Engineer: Which surface of the DUF4286 domain-containing protein does this nanobody cover?

The target is: MDVIAYEVNLFVQQAILDEYRPWLDAHVRAMCALPGFLGAEWFERSDPAAADDEVVFCVHYRLTDEAALADYFRDHAAHMRADGVARFGDRFRADRRVLRSLARY

The starting nanobody is: EVQLVESGGGLVQPGGSLTLSCAASGFTSSKTVYAWYRQAPGKKRELVAGVTFLGKAYYMDSVKGRFTISRDNAKNSVYLQMNSLRAEDTAVYYCAAADAEDDDRFYWGQGTLVTVSS

This is the structural model for those sequences.
Amino acid sequence: MDVIAYEVNLFVQQAILDEYRPWLDAHVRAMCALPGFLGAEWFERSDPAAADDEVVFCVHYRLTDEAALADYFRDHAAHMRADGVARFGDRFRADRRVLRSLARY
Amino acid sequence: EVQLVESGGGLVQPGGSLTLSCAASGFTSSKTVYAWYRQAPGKKRELVAGVTFLGKAYYMDSVKGRFTISRDNAKNSVYLQMNSLRAEDTAVYYCAAADAEDDDRFYWGQGTLVTVSS
Repeated sequence: MDVIAYEVNLFVQQAILDEYRPWLDAHVRAMCALPGFLGAEWFERSDPAAADDEVVFCVHYRLTDEAALADYFRDHAAHMRADGVARFGDRFRADRRVLRSLARY
Repeated sequence: EVQLVESGGGLVQPGGSLTLSCAASGFTSSKTVYAWYRQAPGKKRELVAGVTFLGKAYYMDSVKGRFTISRDNAKNSVYLQMNSLRAEDTAVYYCAAADAEDDDRFYWGQGTLVTVSS
């Protein structure tokens, strides 16, 4: 079974960064405690450059398989997404991708 | 179709209180996030308060301790209790909602005007 990468790109307004960074750290830790999550890595995107008033974060979550990701979407995604939306509103947006690992070198 | 209708705006003196209400309809999911935004003349719209479908609430710093967001899921309604109002709270207040199970699209009400003036 191939490991699944769930890639979350977060476009975050500069004005909220001081509050957002500690929130995202706690959020990523909470995600990694969910069933089927193997871990995560949090990146800041440098290229292509973010818009002038934004920072772009990328979080790669690793999951055991597609079934684990489907379980996440069914059982947890709404709660996890709702927390960020309720706290930060339209001051950030997300772009999400699902990737299947074919090889590691 | 999703509709959000605000009510309760009006003129109030500094130090006064006001309750805004928002009636929501047309959502197919019970996993809705509600929020109140406001926009003062010449300023960007700003998030005032938000509440998850599990009842967890968040507030902008300048309203903490003065404003309370709440929701009544049986009535599909969300409220903003505003106490200790100040002149800087004068704005059009908008109810907003998002379905946490779907795309992160926001739905907006038409706004209700709150004026805090002596």

Analyst: A helix and the loop after it. All structures and outcomes here are computed predictions, untested by experiment. Numbering runs sequentially along each chain, not by an antibody scheme.

The binder's Val33 and Phe53 cover a patch of small nonpolar target residues: Ala78, Ala82, Val85 and Ala86. Its Lys56 and Tyr58 engage target Asp83, while framework Tyr37 and Arg45 hold Asp90 in the target loop.

Engineer: With that as the working design, what do G50D and A100T do?

Analyst: They are predicted to weaken binding greatly. The nanobody sits differently: Gly50 grazes target Ala86, whereas Asp50 hydrogen-bonds to target His79. Thr100 retains little of alanine's packing against target Ala78 and Ala82.

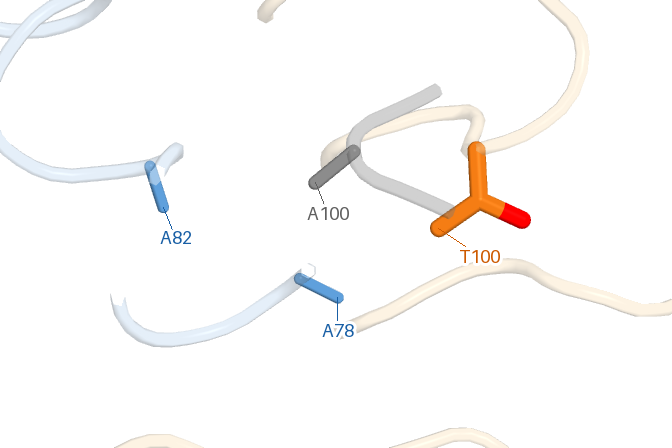
A100T beside target Ala78 and Ala82, with the old side chain gray, the new one orange and target residues blue. The close-ups each come from a single predicted structure, whose polar contacts are dashed; the text follows the consensus of the predictions, so the two can differ.

Engineer: And V33Y with K56R?

Analyst: The modelled interface deteriorates sharply, and the nanobody has no reliable placement. Tyrosine may be too large for Val33's seat against target Ala82, Val85 and Ala86, though arginine could also disturb the salt bridge to target Asp83.

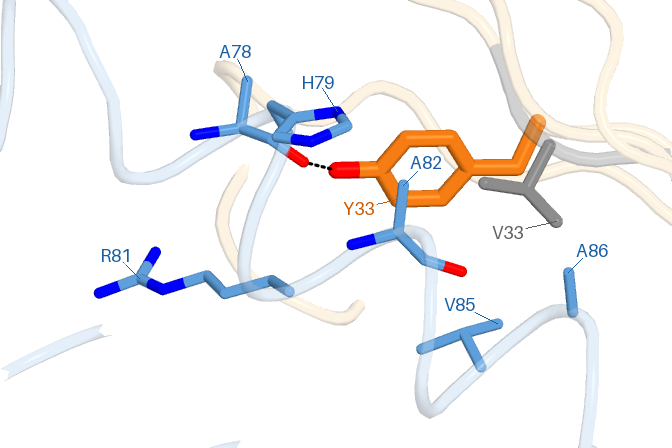
V33Y near target Ala82, Val85 and Ala86.

Engineer: What about Y58E and A98L?

Analyst: Predicted binding is reduced. Glu58 forms a salt bridge with target Arg87 but gives up tyrosine's hydrogen bond and packing with Asp83, whose negative charge may repel it. Leu98 meets target Val85 more fully than alanine does, while binder Ala100 loses target Ala82.

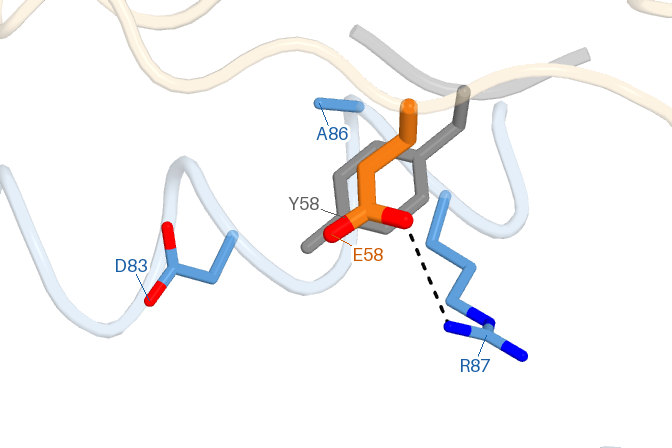
Y58E with target Asp83, Ala86 and Arg87.

Engineer: How do A98F and F106W fare?

Analyst: The modelled interface improves, and this becomes the working design. Phe98 rests against target Val85, which alanine hardly reaches. Trp106 keeps target Val85 and Gly89 and adds Asp90, and binder Leu47 picks up Gly89. The larger rings probably fill space where helix meets loop, but neither can be credited alone.

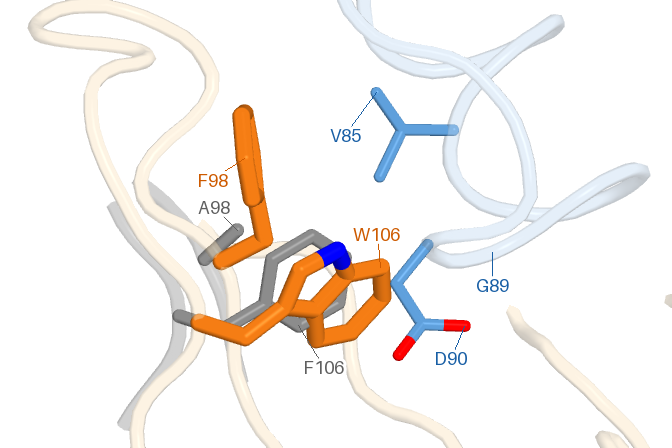
F106W and A98F with target Val85, Gly89 and Asp90.

Engineer: What follows from F98L and W106F?

Analyst: A much poorer predicted binder. Both smaller side chains reach the same target residues as before, although binder Leu47 loses target Gly89. The contacts alone don't explain so large a drop.

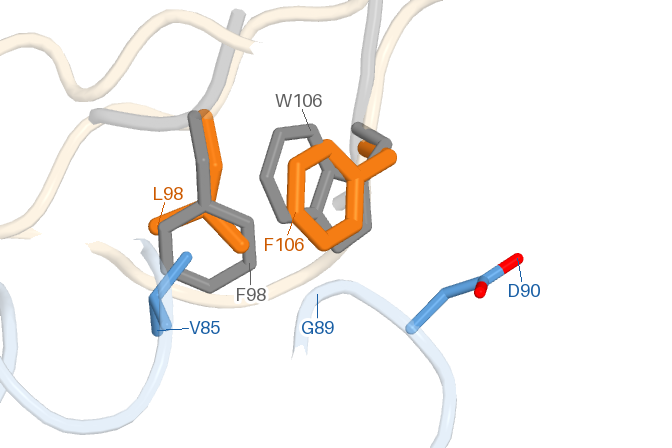
W106F and F98L beside target Val85, Gly89 and Asp90.

Engineer: And W106F paired with Y58W?

Analyst: That pair is predicted to be very harmful. Trp58 lacks tyrosine's hydroxyl and keeps only target Arg87, losing Asp83 and Ala86. Phe106 retains tryptophan's partners, but binder Leu47 and Ala100 lose target Gly89 and Ala82, respectively.

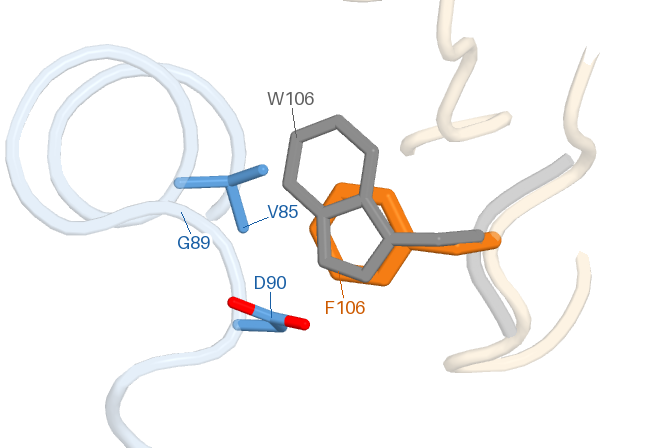
W106F near target Val85, Gly89 and Asp90.

Engineer: What happens with V33W and D103E?

Analyst: Predicted binding is greatly reduced, with no dependable bound arrangement. Binder Asp103 has no stable target partner in this working design, so the likelier cause is tryptophan crowding the helix where Val33 fits.

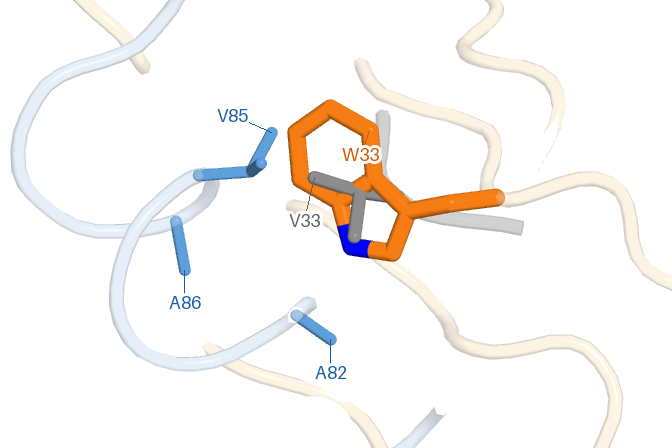
V33W with target Ala82, Val85 and Ala86.

Engineer: How about K56N with W106L?

Analyst: The modelled interface deteriorates badly. Short, neutral Asn56 loses the salt bridge to target Asp83. Leu106 merely brushes target Asp90, abandoning tryptophan's packing on Val85 and Gly89. Binder Leu47 and Ala100 again lose target Gly89 and Ala82.

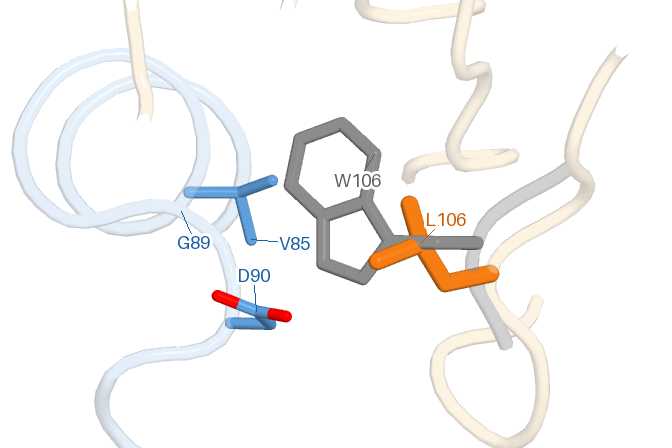
W106L beside target Val85, Gly89 and Asp90.

Engineer: And K56Y with Y58Q?

Analyst: This step is predicted to weaken binding. Tyr56 finds no lasting partner, and Gln58 keeps only target Ala86 and Arg87. Target Asp83 thus loses both its salt bridge and its hydrogen bond, a plausible source of the cost.

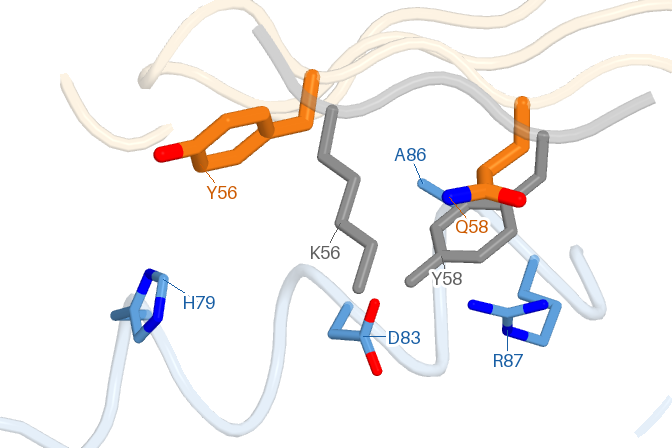
Y58Q and K56Y with target His79, Asp83, Ala86 and Arg87.

Engineer: What do V33I and K56F give?

Analyst: A far poorer predicted binder. Ile33 covers the same target residues as valine, but Phe56 cannot pair with target Asp83, and binder Leu47 and Ala100 slip off target Gly89 and Ala82. The missing charge may matter, and so may isoleucine's extra bulk.

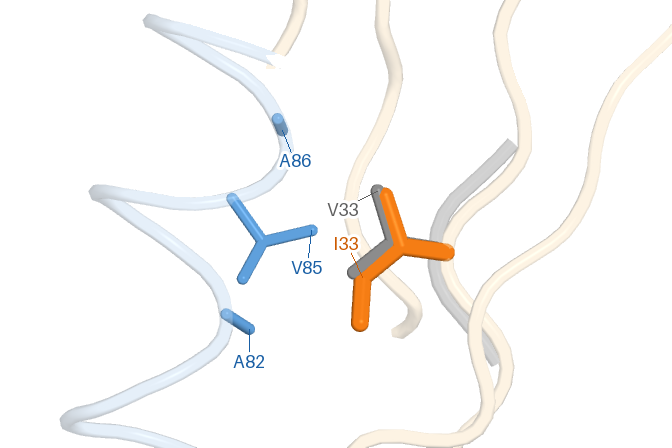
V33I near target Ala82, Val85 and Ala86.

Engineer: What about L54S and A100H?

Analyst: Predicted binding is essentially unchanged, so the working design stays. Packing gives way to glancing contact, Ser54 with target His79 and His100 with target Ala78 and Arg81. A new hydrogen bond from binder Tyr37 to target Asp90 may compensate.

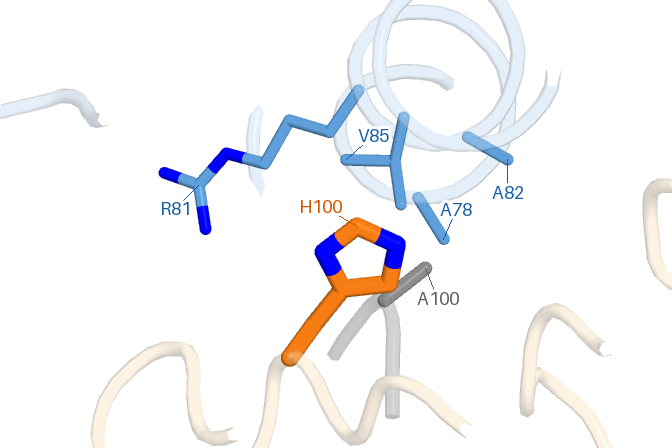
A100H with target Ala78, Arg81, Ala82 and Val85.

Engineer: And L54E with A100L?

Analyst: Together they are predicted to strengthen binding, and both join the working design. Glu54 lies against target His79 as leucine does, and adds a hydrogen bond. Leu100 keeps target Ala82, trades Ala78 for Arg81 and Val85, and makes a backbone hydrogen bond to Arg81. These gains apparently outweigh binder Leu47 losing target Gly89, though each mutation's share is unknown.

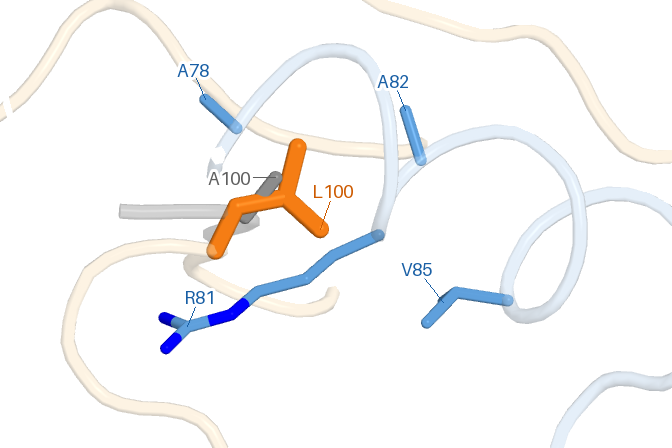
A100L with target Ala78, Arg81, Ala82 and Val85.

Engineer: How do G50L and E54Q fare?

Analyst: They are predicted to be severely harmful, leaving the nanobody's position uncertain. Gly50 lies close to target Ala86, perhaps with no room for a side chain, which would also fit the shift with Asp50. Gln54 meanwhile removes the charge beside target His79.

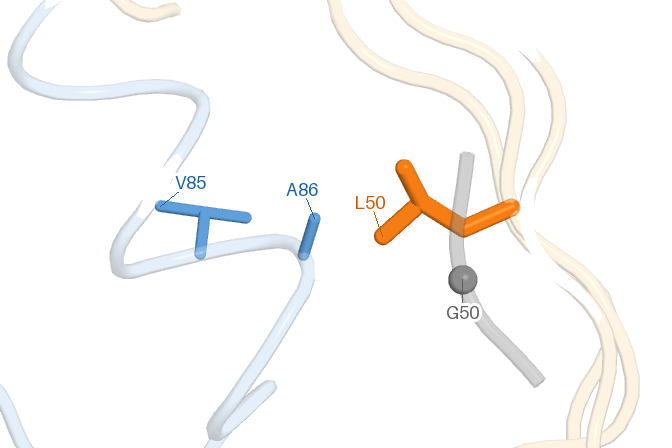
G50L beside target Val85 and Ala86.

Engineer: What about D103G and W106F?

Analyst: Predicted binding is sharply reduced. In the current working design, Asp103 forms a salt bridge with target Arg96, on a strand. Glycine removes it and may loosen CDR3. Phe106 keeps tryptophan's partners but offers less surface.

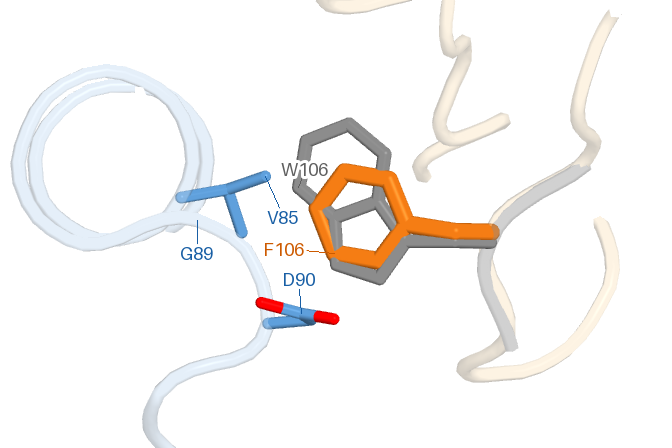
W106F with target Val85, Gly89 and Asp90.

Engineer: And E54T with Y58E?

Analyst: The modelled interface deteriorates. Thr54 only skims target His79, without the hydrogen bond. Glu58 loses target Asp83, this time with no salt bridge to Arg87, and binder Leu100 comes away from target Val85.

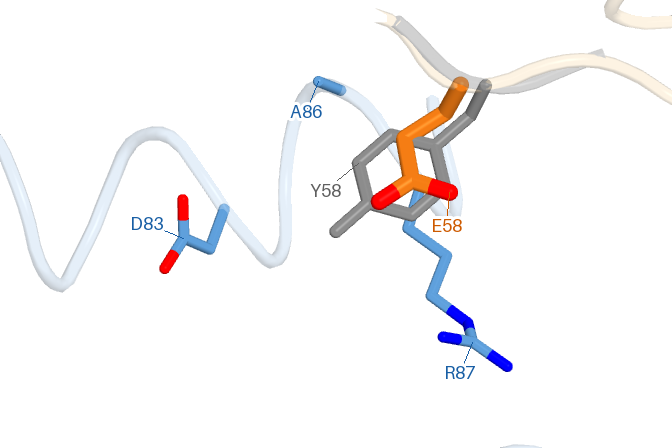
Y58E near target Asp83, Ala86 and Arg87.

Engineer: What do V33D and F98Y do?

Analyst: They make a much poorer predicted binder, with no trustworthy placement. Burying a charge where Val33 meets the nonpolar patch is probably costly, though Tyr98 also brings a hydroxyl to the ring that covers target Val85.

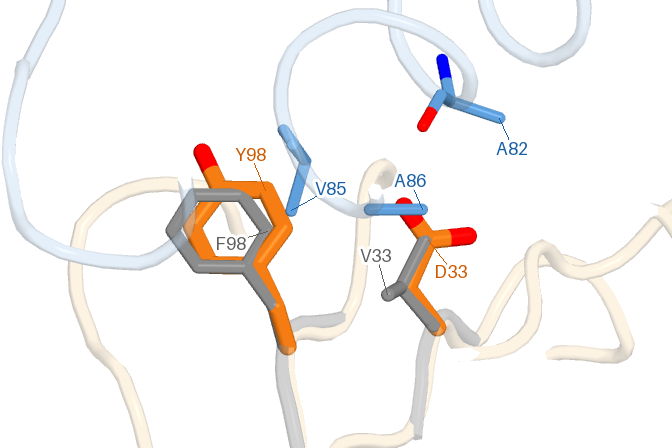
V33D and F98Y, laid onto the earlier design's pose, with target Ala82, Val85 and Ala86.

Engineer: Which design comes out best?

Analyst: The one carrying L54E, A98F, A100L and F106W, a far better predicted binder than the start, with a confidently modelled interface.

Its sequence is: EVQLVESGGGLVQPGGSLTLSCAASGFTSSKTVYAWYRQAPGKKRELVAGVTFEGKAYYMDSVKGRFTISRDNAKNSVYLQMNSLRAEDTAVYYCAAFDLEDDDRWYWGQGTLVTVSS

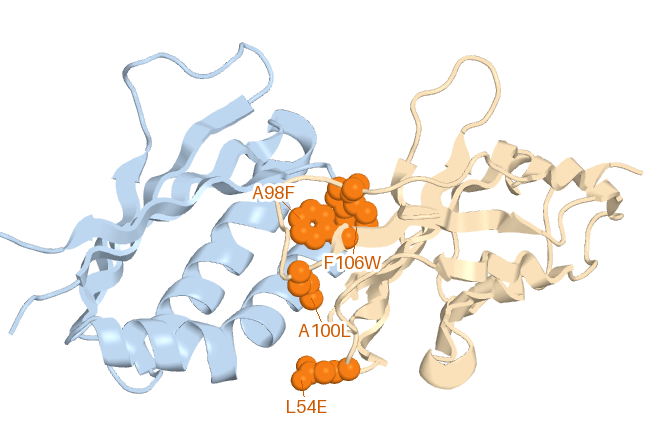
The whole final complex, with the target pale blue, the binder pale orange and the side chains that differ from the start as orange spheres.

Engineer: So what does this target want from a binder?

Analyst: The predictions favor large hydrophobic side chains around target Val85, supplied by Phe98, Leu100 and Trp106 in CDR3, with compact Val33 and Gly50 close against the helix. Around that core they favor matched polar partners: binder Glu54 for target His79, Lys56 and Tyr58 for target Asp83, Tyr37 and Arg45 for target Asp90, and Asp103 for target Arg96.

They disfavor bulk or charge at binder positions 33 and 50, shrinking Trp106, and stripping target Asp83 of either partner. Every step pairs two mutations, so these single-position preferences remain inferences.